# Reading a nanobody interface, substitution by substitution

The starting design is a nanobody that sits with all three binding loops against a putative quinol monooxygenase from Sphingorhabdus sp. All structures and outcomes here are computed rather than measured, and real binding may differ.

Target sequence: MVMIALMIIVMGHIRVRPEDTELFRRRLSDHAATVRGFDGCLHYAIAADMEDAGLWWISERWRDRETQGAHMAGDHMARFNMMMKHVKITEARIESFETDQPGQWLIRT

Starting nanobody: QVQLVESGGGLVQPGRSLRLSCAASGYTLYPFLMAWYRQAPGKQRELVASIASNGEAEYADSVKGRFTISRDNGKNTVYLQMNSLKPEDTAVYYCNVMNSDYWGQGTQVTVSS

Numbering runs sequentially along each chain, without an antibody scheme. The binder's first loop, CDR1, meets target residues I14, M77, N81 and I89. CDR2 lies along the helical region around target A78, and CDR3 follows the target from K85 to E91. Each variant is compared with the parent sequence, meaning the best design so far.

## S53N and N54K

In CDR2, S53 hydrogen-bonds to target M72 and N81, and N54 to target D75. Do S53N and N54K make a better binder?

No, the prediction is a worse one, and both are dropped. The variant has no reliable placement on the target, so contacts cannot explain the loss.

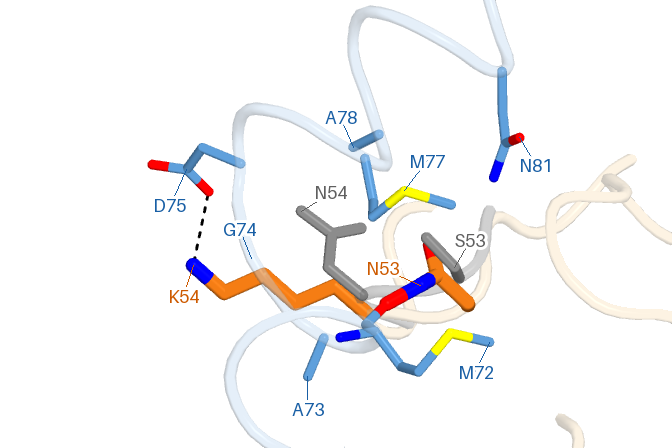
S53N and N54K near target M72, D75 and N81, with old side chains gray, new ones orange and target residues blue. These views use one predicted model apiece and draw its polar contacts as dashes; the text counts only contacts that most of the models share.

## S53F and N99G

Binder S53 bonds to target N81, while N99 in CDR3 bonds to the backbone of target K85, V87 and I89. Does the variant with S53F and N99G retain less affinity than the parent sequence?

Yes, it is expected to retain less, and is set aside. Its position is uncertain, though removing two polar side chains plausibly costs hydrogen bonds.

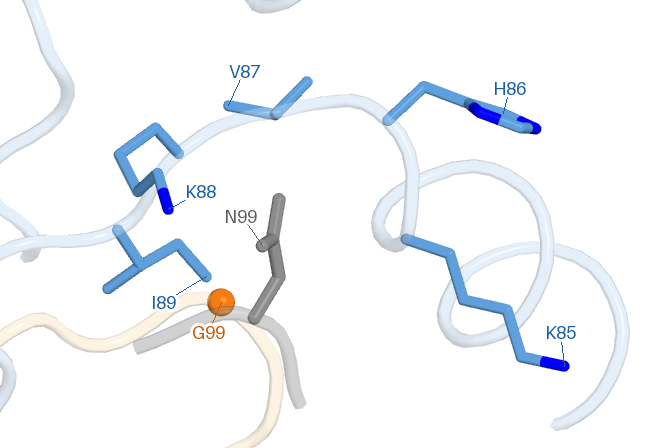
N99G beside target K85, V87 and I89.

## S53N

Binder S53 links the backbone of target M72 with target N81. Is binding worse or better with S53N alone?

Neither: predicted binding is about unchanged, and serine stays. Asparagine bonds to the backbone of target M72, G74 and A78, apparently an even trade. This suggests that N54K, or the pairing, caused the earlier loss.

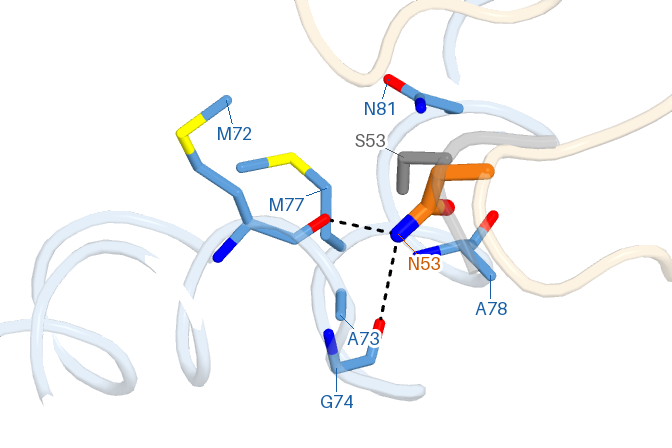
S53N among target M72, G74, A78 and N81.

## L29Q, P31H and N54K

Binder L29 has no lasting contact, P31 rests against target M77, and N54 bonds to target D75. What is the verdict on L29Q, P31H and N54K together: tighter, looser or the same?

Far looser, by prediction, so none is kept. With three substitutions and no dependable bound structure, the cause stays open.

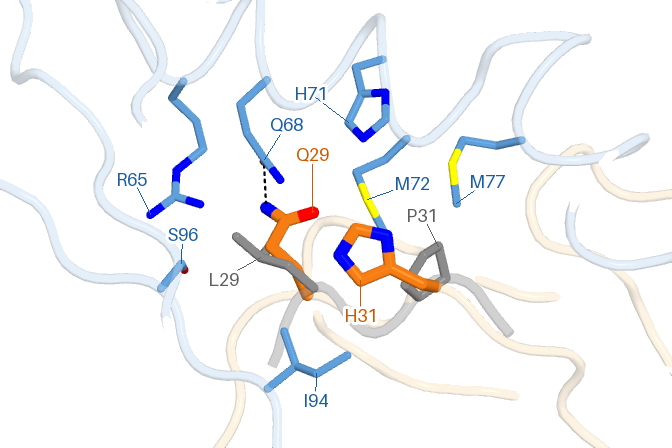
P31H and L29Q near target H71, M77 and I94.

## M98I

In CDR3, M98 lies against target K85. Does M98I raise binding?

It does in the model, and it joins the parent sequence. Isoleucine still touches K85, while binder Y30 gains contacts with target E60, M77 and N81. The branched, less flexible side chain may help indirectly, by settling the neighboring loop.

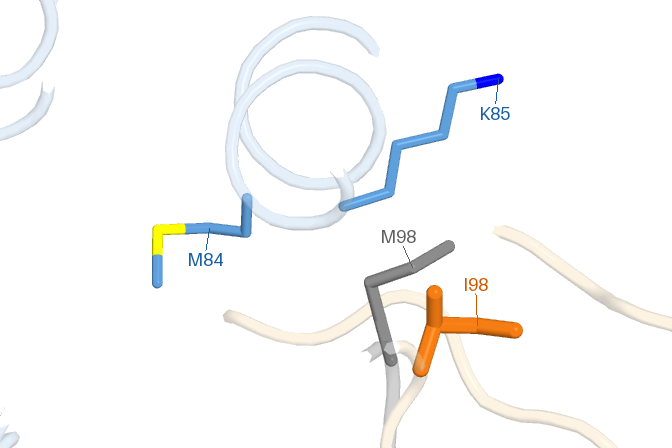
M98I beside target M84 and K85.

## N99L

Binder N99 hydrogen-bonds along the target from K85 to I89. Does N99L help, hurt or make no difference?

It hurts predicted binding badly and is rejected. No clear pose emerges, but leucine is close to asparagine in size and lacks its amide, which points to lost hydrogen bonds.

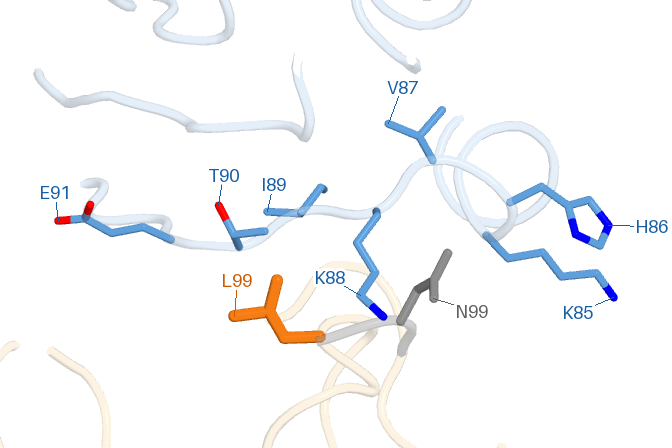
N99L beside target K85, V87, K88 and I89.

## P31M

In CDR1, P31 now touches target I94 and bonds through its backbone to target N81. Does P31M make a better binder?

Yes, the model says it does, and methionine is carried forward. It keeps both contacts and also reaches target I14, I58, M77 and F80. The longer side chain probably fills a hydrophobic pocket between strands and helix that proline leaves largely empty.

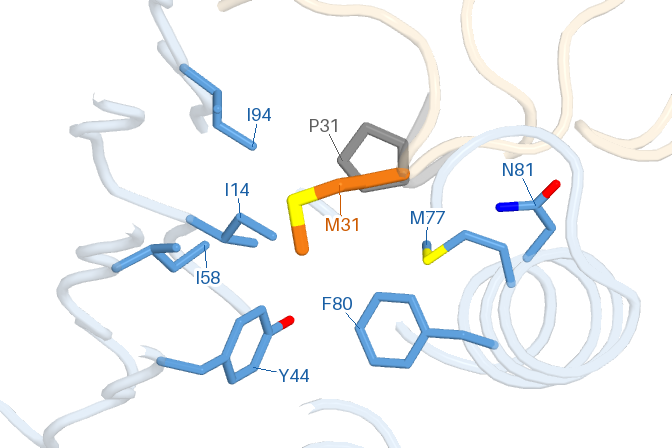
P31M among target I14, I58, M77, F80 and I94.

## A52E

In CDR2, A52 sits against target A78. Does the A52E variant retain less affinity than the parent sequence?

Yes, far less is predicted, so alanine stays. The variant cannot be placed with confidence. A likely problem is burying a charge against the helix, where it would lose contact with water.

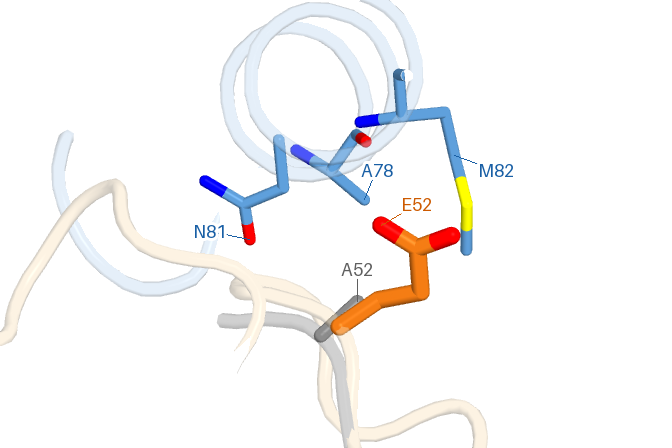
A52E laid onto the parent's pose, near target A78, N81 and M82.

## Y27L

In CDR1, Y27 leans on target R93 and hydrogen-bonds to it. Is binding worse or better with Y27L?

Better, as modelled, and leucine is adopted. It lies along target A92, R93 and I94, and binder G26 gains a backbone bond to I94. The smaller side chain may let the loop pair more closely with this strand.

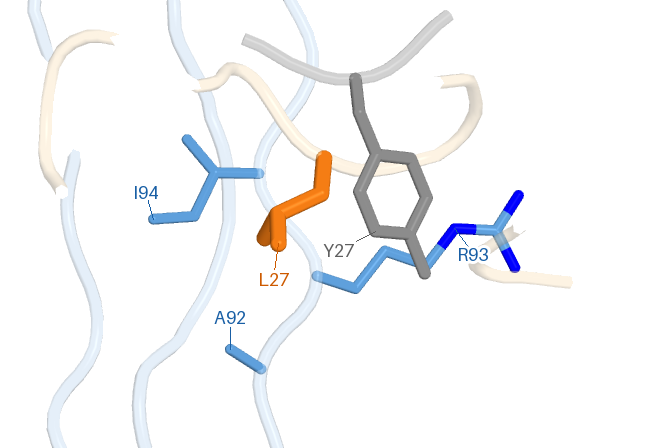
Y27L along target A92, R93 and I94.

## N99W

Binder N99 still holds the backbone of target K85, V87 and I89. Is the verdict on N99W tighter, looser or the same?

Much looser in the prediction, and asparagine remains. There is no trustworthy pose, but a bulky indole seems unable to reproduce the small amide's bonds.

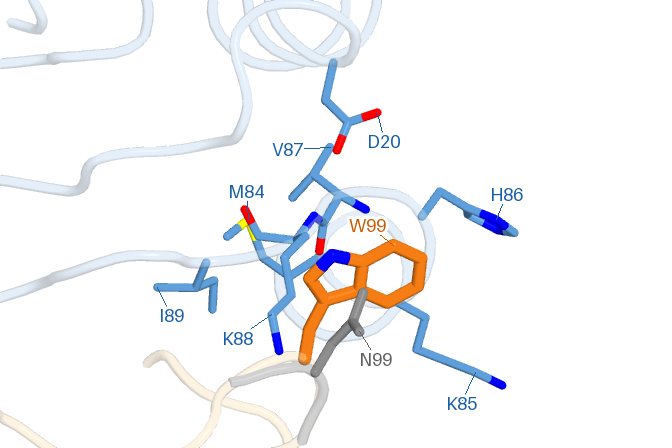
N99W laid onto the parent's pose, near target K85, V87 and I89.

## L33M

In CDR1, L33 rests on target M82 and K85. Does L33M raise binding?

It doesn't; it lowers computed binding sharply and is discarded. Methionine touches target N81 and K85 but leaves M82, and binder Y30 and S53 each lose a hydrogen bond. Leucine's branched shape may seat the loops on the helix, though these shifts only partly explain so large a drop.

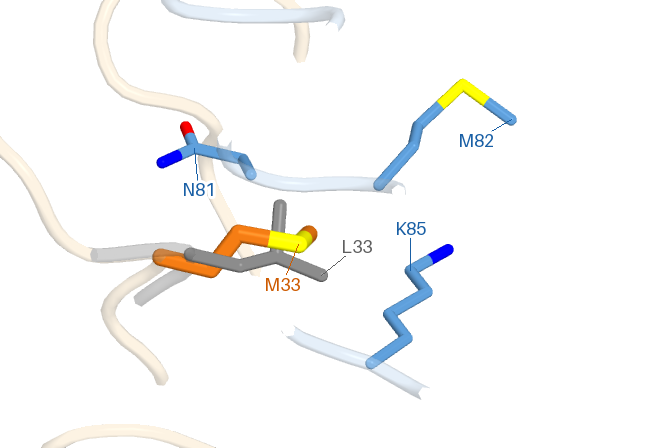
L33M against target N81, M82 and K85.

## F32H and S53N

Binder F32 nestles against target I14, I89 and I94, while S53 bonds to target M72, A78 and N81. Are F32H and S53N together helpful, harmful or neutral?

Very harmful to expected binding, so neither is kept. The bound arrangement is uncertain. Since S53N was neutral in an earlier parent, suspicion falls on placing polar histidine among isoleucines.

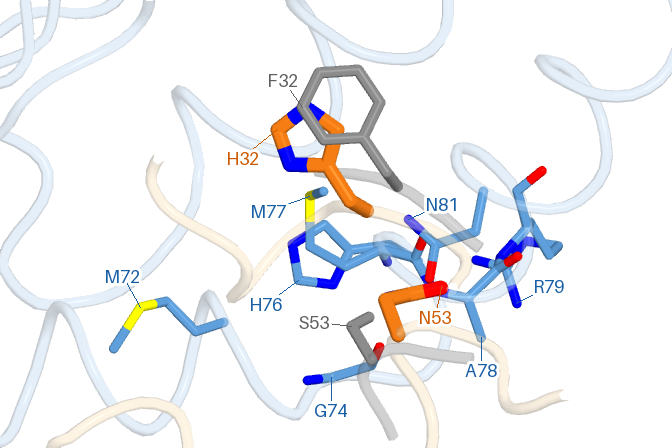
S53N and F32H laid onto the parent's pose, with target M72, A78 and N81.

## G26S and M31F

Binder G26 pairs with the backbone of target I94, and M31 contacts target I58, F80 and I94. Do G26S and M31F make a better binder?

Yes, they are predicted to, and both enter the parent sequence. Serine keeps the backbone bond and adds contact with target E95, while phenylalanine occupies methionine's pocket. Either the added contact or a snugger fit from the ring could be responsible.

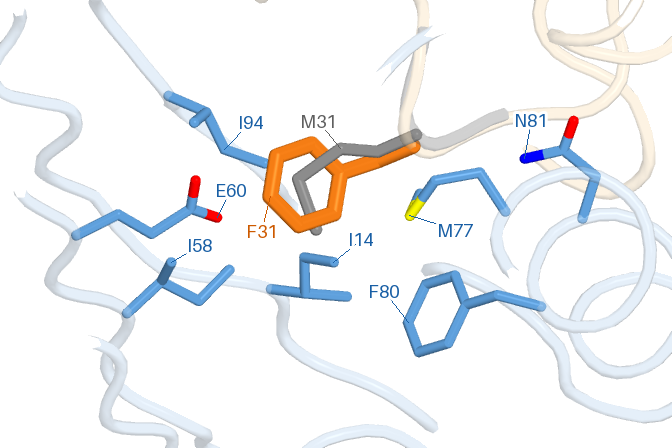
M31F among target I58, F80, N81 and I94.

## S26F, T28A and A52L

Binder S26 and T28 lie along target I94 and E95, and A52 touches target A78 and N81. Does the variant with S26F, T28A and A52L retain less affinity than the parent sequence?

No, it is modelled to hold more, and all three are kept. F26 adds contact with target R93, A28 keeps its backbone bond to target I94, and L52 extends to target M82. Broader packing is a plausible reason, though no single substitution can be credited.

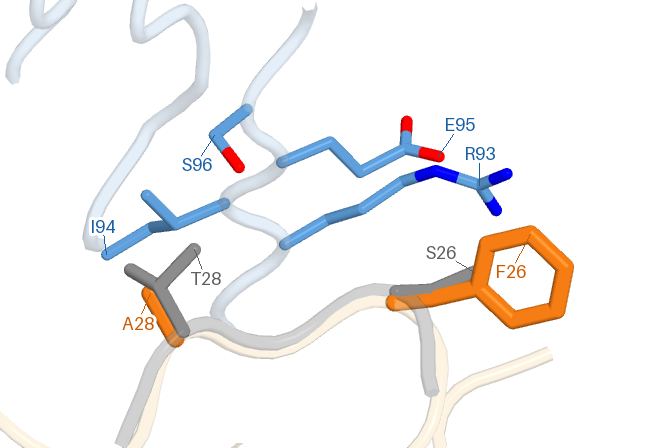
S26F and T28A along target R93, I94 and E95.

## N54Y

Binder N54 bonds to target D75 and touches target A78. Is binding worse or better with N54Y?

Worse, by prediction, so the parent sequence stands. Tyrosine rests on target A73 instead, and binder S53 loses its bond to target M72. As the N54K variants also hint, a short polar side chain seems to fit best.

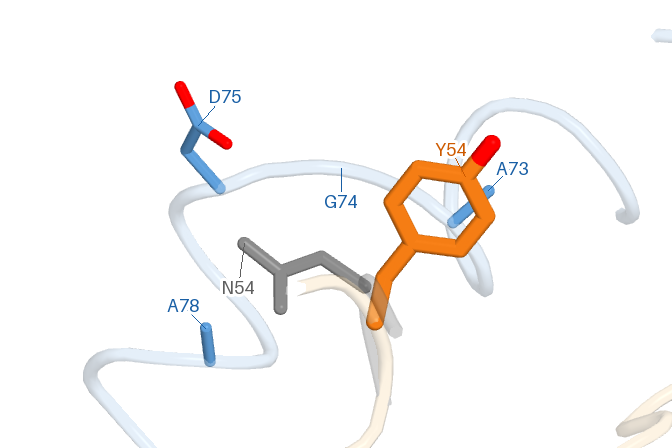
N54Y near target A73, D75 and A78.

## N99T

Binder N99 bonds to the target backbone where the helix gives way to a loop. With N99T, is binding tighter, looser or the same?

Looser in the model, and threonine is not kept. It merely touches target K85, and binder F32 loses contact with target I14 and I89. Polarity alone appears insufficient without asparagine's reach and geometry.

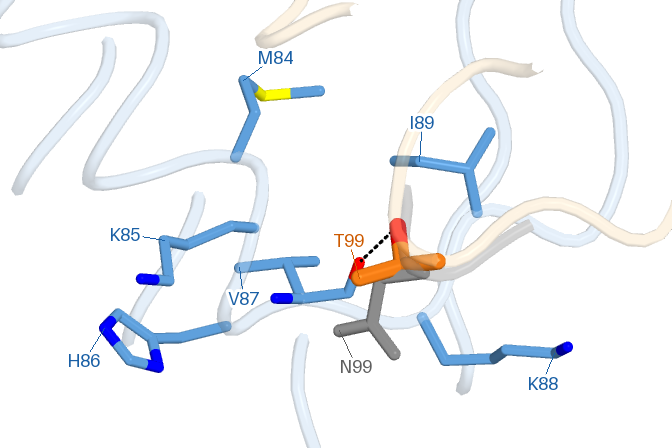
N99T beside target K85, V87 and I89.

## A28T, F32L and N99G

Binder A28 pairs with target I94, F32 contacts target I14, M84, I89 and I94, and N99 bonds to target K85, V87 and I89. Do A28T, F32L and N99G raise binding?

They don't; predicted binding falls steeply, and all are dropped. T28 keeps the pairing, but L32 only grazes target N81 and I89, and G99 retains just the backbone bond to I89. Lost packing and lost hydrogen bonds may both contribute.

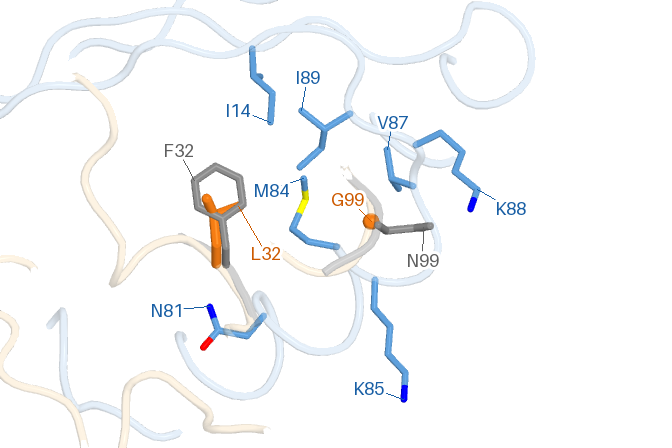
N99G and F32L near target I14, N81, K85 and I89.

## L27E

Binder L27 lies against target A92 and I94 and pairs with the I94 backbone. Does L27E help, hurt or leave binding alone?

It hurts greatly in the prediction, so leucine stays. Glutamate still contacts the strand, but binder F26 and A28 lose their backbone bonds to I94. A charge on this nonpolar patch probably disturbs the pairing.

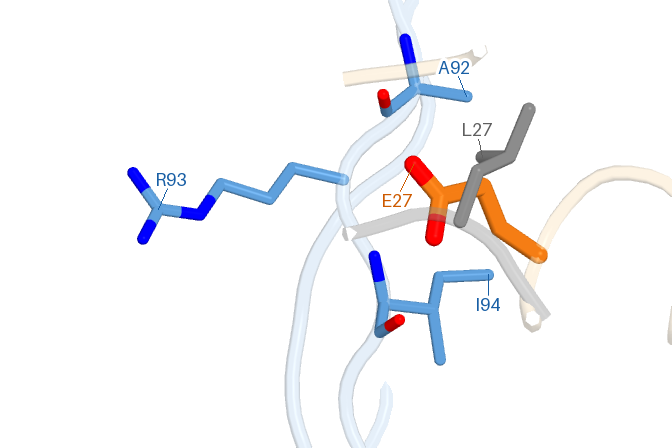
L27E along target A92, R93 and I94.

## D101E

In CDR3, D101 forms a salt bridge with target K88. Does D101E make a better binder?

No, it is expected to be about the same, and aspartate stays. Glutamate keeps the salt bridge, suggesting that the flexible lysine accommodates either length.

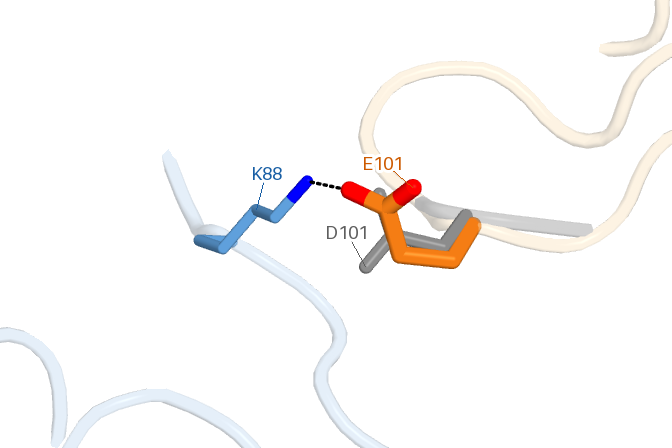
D101E beside target K88.

## What this target wants

The best design carries G26F, Y27L, T28A, P31F, A52L and M98I. It is predicted to bind far better than the start, with a confidently modelled interface.

Its sequence: QVQLVESGGGLVQPGRSLRLSCAASFLALYFFLMAWYRQAPGKQRELVASILSNGEAEYADSVKGRFTISRDNGKNTVYLQMNSLKPEDTAVYYCNVINSDYWGQGTQVTVSS

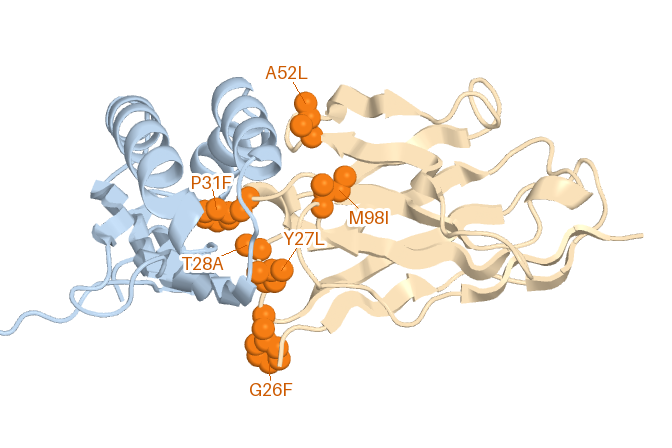
The final complex, with the target pale blue, the binder pale orange and side chains that differ from the start as orange spheres.

The predictions favor a largely hydrophobic CDR1 whose backbone at positions 26 to 28 pairs with the target strand at I94. Leucine suits binder position 27, phenylalanine or methionine at 31 fills the pocket by target I58 and F80, and phenylalanine at 32 covers target I14 and I89. Against the target helix, they favor branched nonpolar side chains: L33, I98 and, with less direct evidence, L52.

Around this core, the predictions favor precise polar contacts. Binder N99 is the clearest case, since every variant replacing it fares worse. Binder position 54 also prefers asparagine, 53 accepts serine or asparagine, and 101 accepts either acid opposite target K88. The models argue against glutamate at binder positions 27 and 52, methionine at 33 and tyrosine at 54, and, from combined substitutions only, against lysine at 54 or replacing F32.